Engineer: The target is a glycoside hydrolase from Streptomycetaceae: MPVRITRALSALTLAAVGGTMLAPGAVPDAHAAPAAAGKALNVAASKRGAPYQWGAIGPHRFDCSGLTLYSYKRAGKKLPRTAQAQYNKTRRVGRSERRKGDLVFFHGRGGVYHVGIYAGKNKIWHSPKSGSWVKLDRIWTGSVSYGRVR

The starting design is a 92-residue minibinder: SEAEEEFKKDLLEIFNSEDYLKNRKEMFKNKVLKRKFKKVMRAFLKLNPGKDEEAMEFFQKIIEKKIDDDIIIHSLKELFLEAKEEVEEEKQ

Predicted complex (target, then binder):
């Protein structure tokens, strides 16, 4: 069945001053896009099994940053093409504050070499390497950082 | 093709340069070296419009044959993708 778990919500927003109830239906502030993050994660998961290909940005084949770029594009956010550029453009987020949909950047001695989308429970959706495919994997190293798409 | 031979020649000239030989292990930090590579890559892509897949395959074969360090290969592949994106944005 199609994965349609994110929709544009038209909700009445009631602004209140002080400690009173805020309006039902979230009004995203200028610094957060929780709906976009959830949608991007769902898009990445929907590509399970798509083959890896260097240079590919979907819809049927992906390299690592091609999958994140494609997933966020479908969620209305533009990411740059490469893993290193995506690292440079996203907001740093500490491990204890990471959320589903955050980007997970893998660091080596030559810089950022891989990227995936955080799926919770210390796991990522990613397109890992030639001969592999889009899949869910546990984060396998401590040499990672997290980036939030604005 | 003539564009491919010129590109290979230009790449090999950079690979044989003292700047590259001194800095290749940390080339992601070296703006001058990255600029040299990207200039050659952009020129190649502009001379081969509509043939990006062929250009990428040719580039990959050159660097995998010339370079035995996966980190350097990764850095060069990332630069090539950046060059490709920049060339495409100029056409829009």
């Amino acid at each position: 069945m199609p994965v349609r778990i994110t929709r544009a919500l038209s909700a009445l927003t009631l602004a209140a001053v002080g400690g009173t109830m805020l309006a039902p239906g979230a009004v995203p502030d200028a610094h957060a896009a929780p709906a976009a993050a959830g949608k991007a994660l769902n898009v990445a998961a929907s590509k399970r099994g798509a083959p890896y290909q260097w240079g590919a940005i979907g819809p049927h084949r992906f390299d690592c940053s091609g999958l994140t770029l494609y997933s966020y594009k479908r969620a209305g956010k533009k990411l740059p093409r490469t893993a290193q550029a995506q690292y440079n453009k996203t907001r740093r987020v500490g491990r204890s504050e990471r959320r589903k949909g955050d980007l997970v950047f893998f660091h080596g001695r030559g810089g950022v070499y891989h990227v995936g989308i955080y799926a919770g429970k210390n796991k990522i959706w990613h397109s890992p390497k030639s001969g592999s495919w889009v899949k869910l994997d546990r984060i396998w190293t401590g040499s990672v950082s997290y980036g939030r798409v604005r | 093709s003539e564009a491919e031979e010129e590109f290979k020649k230009d790449l090999l000239e950079i690979f044989n340069s003292e700047d590259y030989l001194k800095n290749r292990k940390e080339m992601f930090k070296n703006k001058v070296l990255k600029r040299k590579f990207k200039k050659v890559m952009r020129a190649f892509l502009k001379l081969n419009p509509g043939k990006d897949e062929e250009a990428m395959e040719f580039f990959q074969k050159i660097i995998e044959k010339k370079i035995d360090d996966d980190i350097i290969i990764h850095s060069l592949k990332e630069l090539f993708l950046e060059a490709k994106e920049e060339v495409e944005e100029e056409k829009q």

Where do they meet?

Analyst: Largely at the target's loops. Target Trp54 is surrounded by binder Met56 and Gln60 from helix 4, and Lys77, Phe80 and Leu81 from helix 5. Binder Glu78 meets target Thr82 to Gln84, while binder Phe28, Asp69, Ile71 and His74 follow the target from Arg109 to Tyr113. All structures and outcomes here are computed predictions, not measurements. Each step is compared with the reference, the best design so far.

Engineer: If the starting design acquires M56S, which way does binding move?

Analyst: Sharply downward, the prediction says. Met56 in helix 4 rests against target Trp54, and with serine no reliable bound arrangement emerges. A short, polar side chain probably cannot cover the indole ring as methionine does.

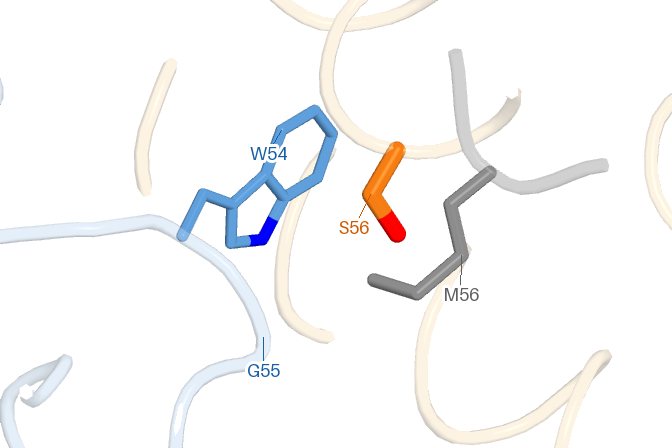
M56S near target Trp54 and Gly55, with the old side chain gray, the new one orange and target residues blue. Each close-up shows one of several predicted models, with close polar atoms joined by dashes; some don't hold up in repeat predictions, and the text doesn't count them.

Engineer: Suppose K29I is introduced. What happens to binding?

Analyst: Predicted binding stays put, so the reference stands. Lys29 in helix 3 has no lasting contact, and isoleucine only grazes target Gly110. Binder His74 moves its hydrogen bond from the backbone of target Val112 to that of Tyr113, apparently an even trade.

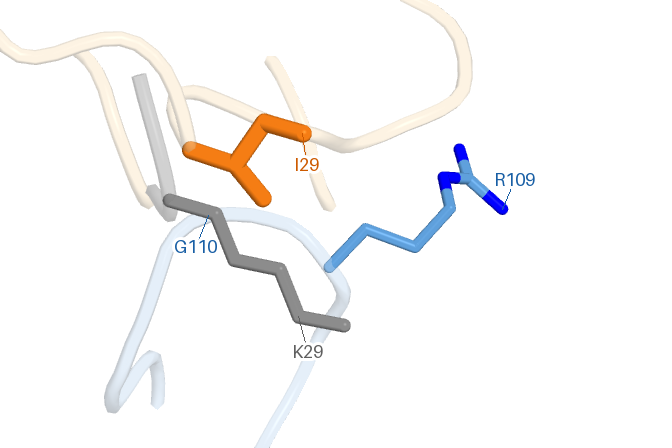
K29I near target Arg109 and Gly110, with the old binder overlaid on the new pose.

Engineer: Is E78Q favourable or unfavourable?

Analyst: Favourable in the model, and it becomes the reference. In helix 5, glutamine keeps glutamate's contact with target Thr82 and its hydrogen bond to the Gln84 backbone, but exchanges the Ala83 backbone for that of Val112, which binder His74 releases. An amide can donate as well as accept hydrogen bonds, which may suit these backbone groups.

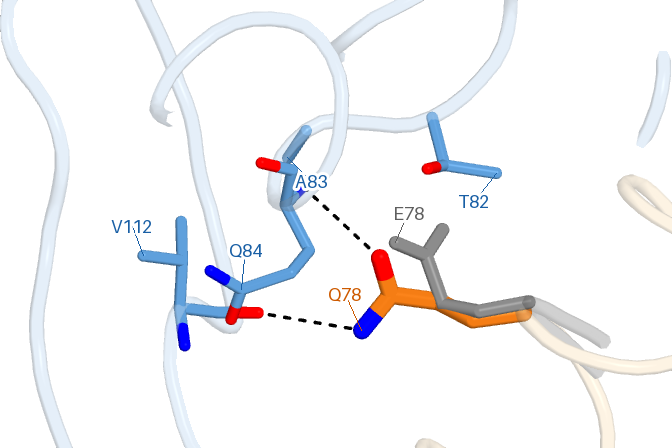
E78Q with target Thr82, Ala83, Gln84 and Val112.

Engineer: Does F28N+A43S+K46R compromise recognition of the target?

Analyst: No, predicted recognition is about the same, and the mutations are not kept. All sit in helix 3. Phe28 lies against target Gly110 and Gly111, whereas asparagine reaches only Gly110. Positions 43 and 46 have no stable contact before or after. The ring at 28 seems dispensable here.

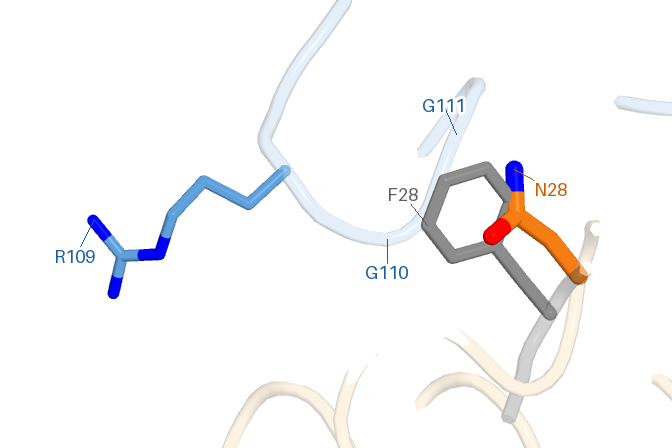
F28N beside target Arg109, Gly110 and Gly111.

Engineer: Frankly, is H74N bad news for binding?

Analyst: Yes, predicted binding suffers badly. In the reference, His74 of helix 5 leans on target Tyr113 and hydrogen-bonds to its backbone. Asparagine keeps only the packing. The binder shifts, with Ile71 leaving target Arg109 and Leu81 leaving target Arg81, so histidine may help hold this particular pose.

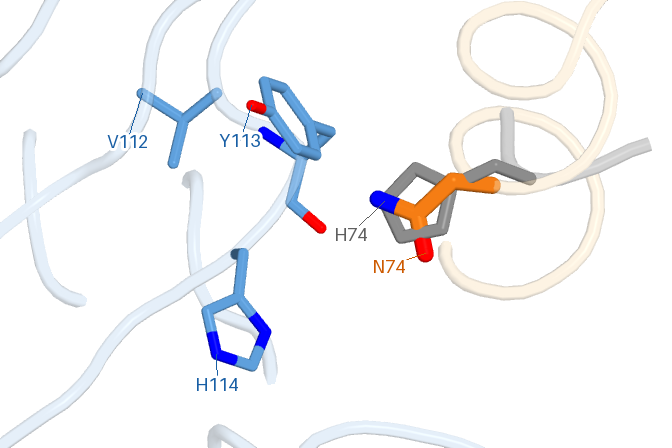
H74N with target Val112, Tyr113 and His114.

Engineer: If the reference acquires K25H+N30W+H74N, where does binding go?

Analyst: Upward, by prediction, and all three carry forward. Lys25 in a loop and Asn30 in helix 3 have no settled contacts. Now the His25 backbone hydrogen-bonds to target Arg109, and Trp30 lies across Arg109 and Gly110. Asn74 again touches target Tyr113 without the hydrogen bond.

The pose shifts: binder Glu64 bonds to target Ser130, Asp70 forms a salt bridge with target Lys129, and Ile71 meets target Tyr113. Binder Phe28 leaves the two glycines, and Gln78 leaves target Thr82. Since H74N alone is harmful, its effect probably depends on its partners, but no single mutation can take the credit.

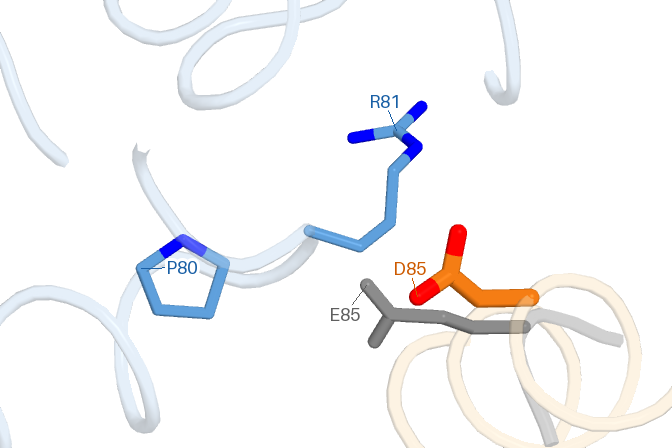
H74N with target Val112, Tyr113 and Pro128.

Engineer: And what happens if E85D is introduced?

Analyst: Predicted binding decreases steeply. This step comes before the triple mutation just described, so its reference carries only E78Q. Glu85 in helix 5 brushes target Pro80 and Arg81, and aspartate brushes only Arg81. Such faint contacts do not explain so large a loss, though the shorter acid may reach the arginine less well.

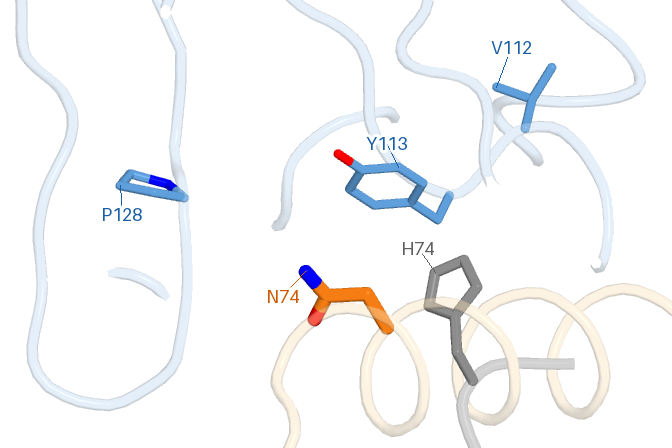
E85D near target Pro80 and Arg81.

Engineer: With K25H+N30W+H74N in the reference, is E85K favourable or unfavourable?

Analyst: Strongly unfavourable in the model. In this pose Glu85 rests on target Arg81, and lysine loses that contact. Putting a positive charge beside an arginine plausibly turns attraction into repulsion.

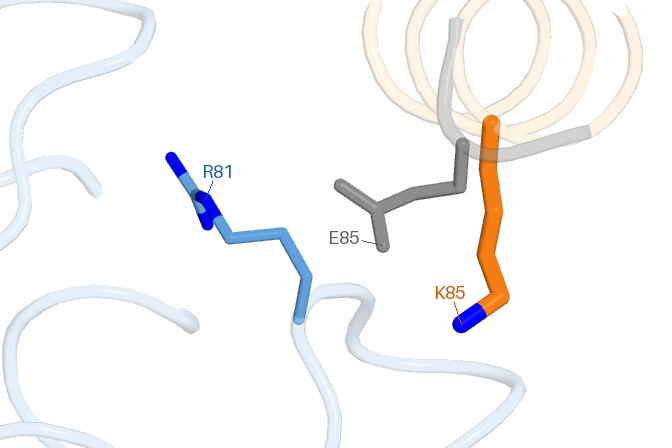
E85K beside target Arg81.

Engineer: Does F59T+F80L+L81R compromise recognition?

Analyst: Yes, predicted recognition is severely compromised, with no dependable pose. Phe59 in helix 4 and Phe80 and Leu81 in helix 5 all press against target Trp54. Removing two aromatic rings and adding a charge probably dismantles its hydrophobic enclosure, though the individual effects cannot be separated.

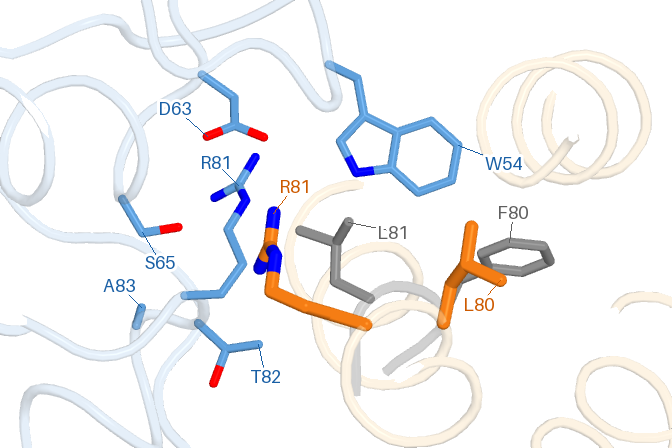
L81R and F80L overlaid on the earlier pose, near target Trp54, Asp63 and Arg81.

Engineer: Is Q60E good or bad news?

Analyst: Neutral news, by prediction, so glutamine stays. Both side chains touch target Trp54 from helix 4, and glutamate adds a hydrogen bond to target Ser130. The cost of partly burying a charge may cancel that gain.

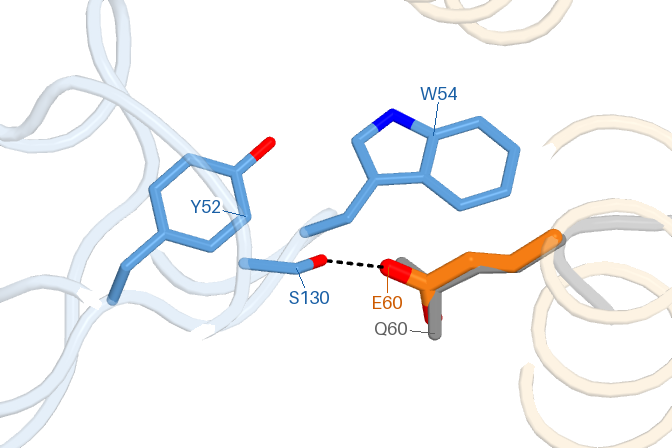
Q60E with target Tyr52, Trp54 and Ser130.

Engineer: Which direction would M27E+E64P+K77Y move binding?

Analyst: Downward, in the prediction. In helix 3, Met27 only skims target Arg109, while glutamate settles against Gly108 and Arg109. Pro64 loses glutamate's bond to target Ser130 and may distort helix 4. In helix 5, Tyr77 keeps lysine's packing against target Trp54 and adds a backbone hydrogen bond to it, but also gives up Ser130. Binder Asp70 and Leu81 gain packing with target Lys129 and Arg81 respectively, yet the losses seem to weigh more.

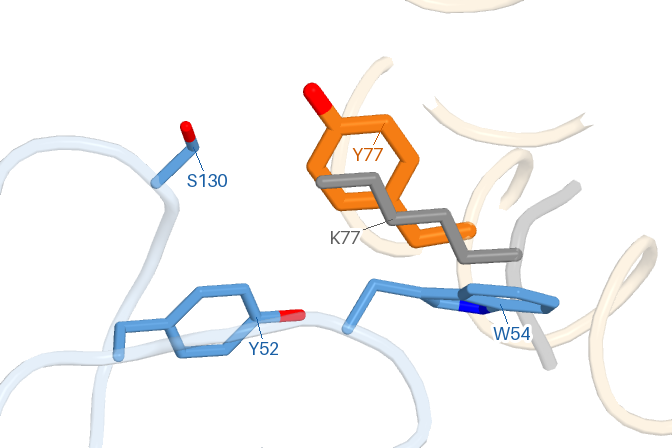
K77Y with target Tyr52, Trp54 and Ser130.

Engineer: What happens with Q60W+Q78L+E82S?

Analyst: Predicted binding falls drastically, and no convincing complex forms. In the reference, Gln60 touches target Trp54, Gln78 bonds to the target Ala83 backbone and contacts Tyr113, and Glu82 in helix 5 grazes target Thr82. Leucine cannot make that hydrogen bond and tryptophan may crowd the site, but the blame cannot be assigned.

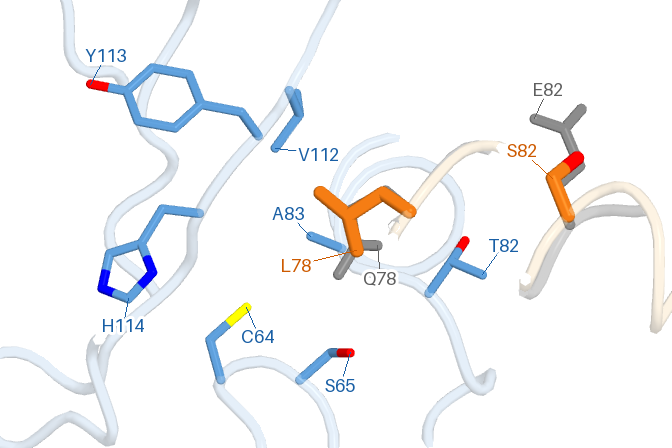
Q78L and E82S overlaid on the earlier pose, near target Thr82, Ala83, Val112 and Tyr113.

Engineer: Is S75F favourable or unfavourable?

Analyst: Favourable, as modelled, and it joins the reference. Ser75 in helix 5 scarcely reaches target Tyr113, whereas phenylalanine lies over target Gly110 and Gly111. Glycines leave their backbone exposed, which likely suits a flat ring. Binder Glu82 also gains contact with target Thr82, while Gln78 lets go of target Tyr113.

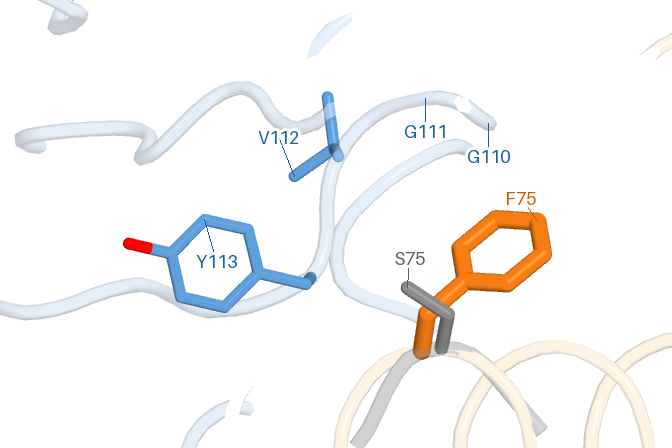
S75F with target Gly110, Gly111, Val112 and Tyr113.

Engineer: Does D70Q+L81P+E85R compromise recognition?

Analyst: Yes, the predicted loss is large, with no trustworthy pose. Three helix 5 contacts are at stake: Asp70's salt bridge to target Lys129, Leu81's packing against target Trp54, and Glu85's against target Arg81. Removing a charge, kinking the helix with proline and facing arginine with arginine could each contribute.

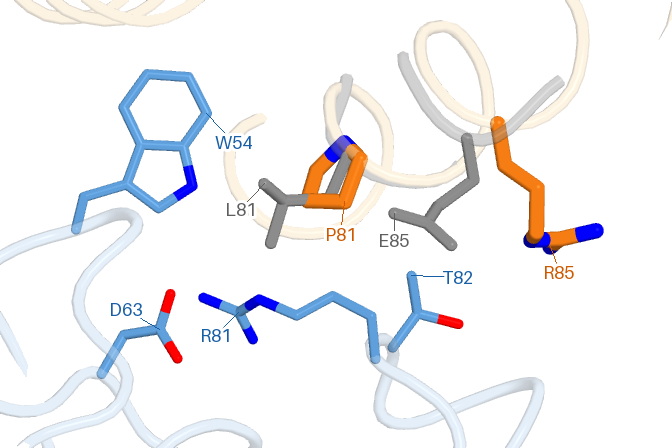
L81P and E85R overlaid on the earlier pose, near target Trp54, Asp63, Arg81 and Thr82.

Engineer: Plainly, is L81S bad news?

Analyst: Yes, predicted binding suffers heavily. Leu81 sits against target Trp54, and serine alone is enough to leave the binder without a reliable placement. This isolates position 81, and a need for hydrophobic bulk there would also fit the arginine and proline variants.

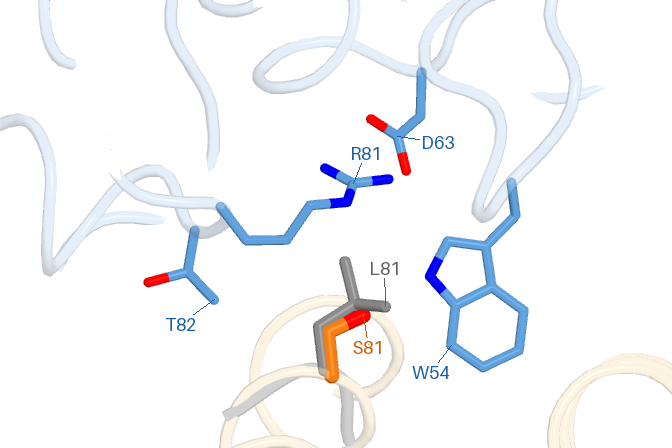
L81S overlaid on the earlier pose, near target Trp54, Asp63, Arg81 and Thr82.

Engineer: If the reference acquires F59I+E64A+E85M, which way does binding move?

Analyst: Far downward, the model suggests. Ile59 loses phenylalanine's contact with target Trp54, and Ala64 loses the bond to target Ser130. Met85 still touches target Arg81, but without a charge. Elsewhere, binder Asp52 gains contact with Trp54 as Gln60 loses it, Gln78 moves its packing from target Ala83 to Tyr113, and Leu81 reaches target Arg81. These rearrangements apparently fail to compensate.

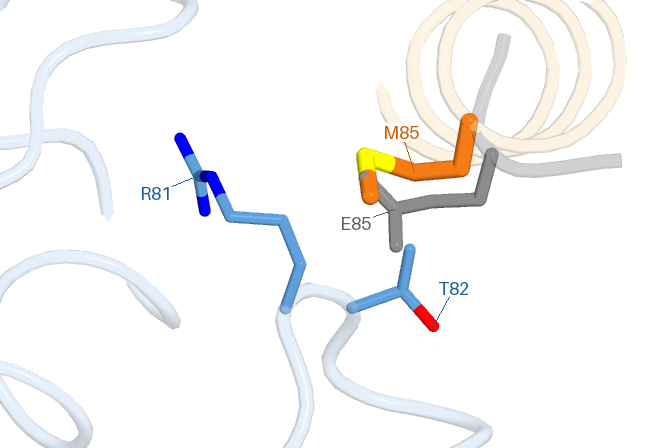
E85M near target Arg81 and Thr82.

Engineer: Suppose M27V+D52E+K91Q goes in. What happens?

Analyst: Predicted binding increases, making this the reference. Valine at 27 rests against target Arg109, which methionine only brushes. Position 52 in helix 4 and position 91 in helix 5 have no persistent contact either way. Closer packing on the arginine is a plausible cause, but this step does not isolate it.

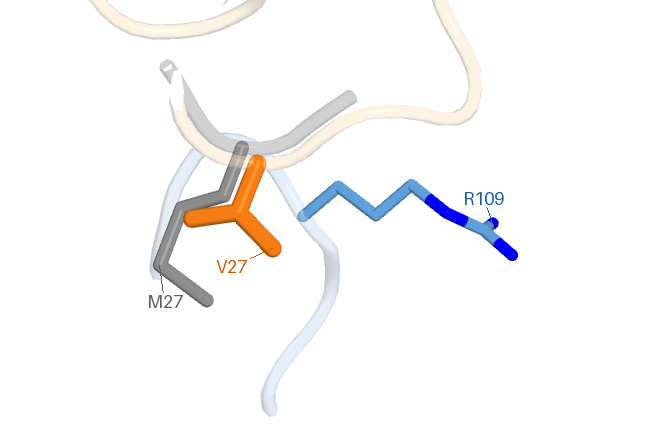
M27V beside target Arg109.

Engineer: Is W30N favourable or unfavourable?

Analyst: Very unfavourable, by prediction. Trp30 covers target Arg109 and Gly110, and asparagine holds neither. The pose shifts, binder Lys34 loses its bond to the Gly110 backbone, and Gln60 and Glu64 lose theirs to target Ser130. Binder Phe28 moves onto Arg109 and Gly110, and Asp69 pairs with Arg109, without making up the loss. The tryptophan therefore seems to anchor the wider arrangement.

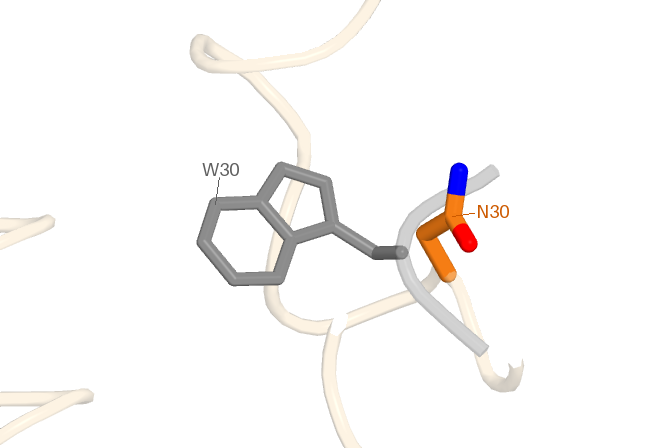
W30N, with the old binder overlaid on the new pose.

Engineer: Which design comes out best?

Analyst: The one carrying K25H+M27V+N30W+D52E+H74N+S75F+E78Q+K91Q. Its predicted binding is far better than the start's, and its interface is modelled with confidence.

Its sequence is: SEAEEEFKKDLLEIFNSEDYLKNRHEVFKWKVLKRKFKKVMRAFLKLNPGKEEEAMEFFQKIIEKKIDDDIIINFLKQLFLEAKEEVEEEQQ

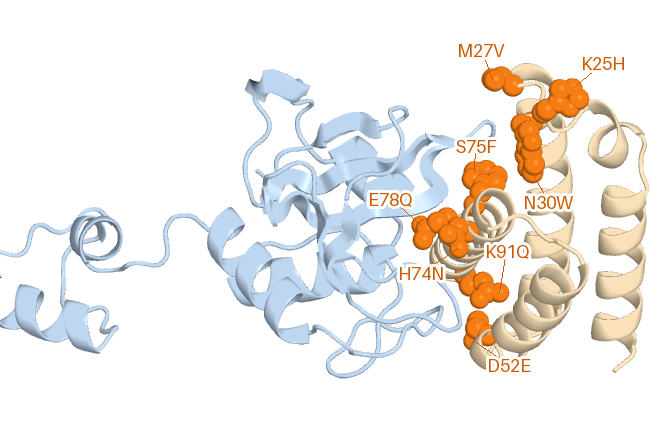
The final complex, with the target pale blue, the binder pale orange and side chains that differ from the start as orange spheres.

Engineer: What does this target want from a binder?

Analyst: The predictions favour a hydrophobic enclosure for target Trp54, built from binder Met56, Phe59, Phe80 and Leu81 and flanked by Gln60 and Lys77. Over target Arg109 to Gly111, they favour aromatic rings at binder positions 30 and 75, with Val27 alongside. Among polar contacts, they favour glutamine at 78 against target backbone and glutamate at 85 beside target Arg81. The best design also pairs Asp70 with target Lys129, and Glu64 and Lys77 with target Ser130, though none of those three is tested alone.

They argue against small polar residues at 30, 56 or 81, a shorter or positive side chain at 85, and Asn74 without its accompanying mutations. Proline in the contacting helices also looks risky, although it appears only in combinations.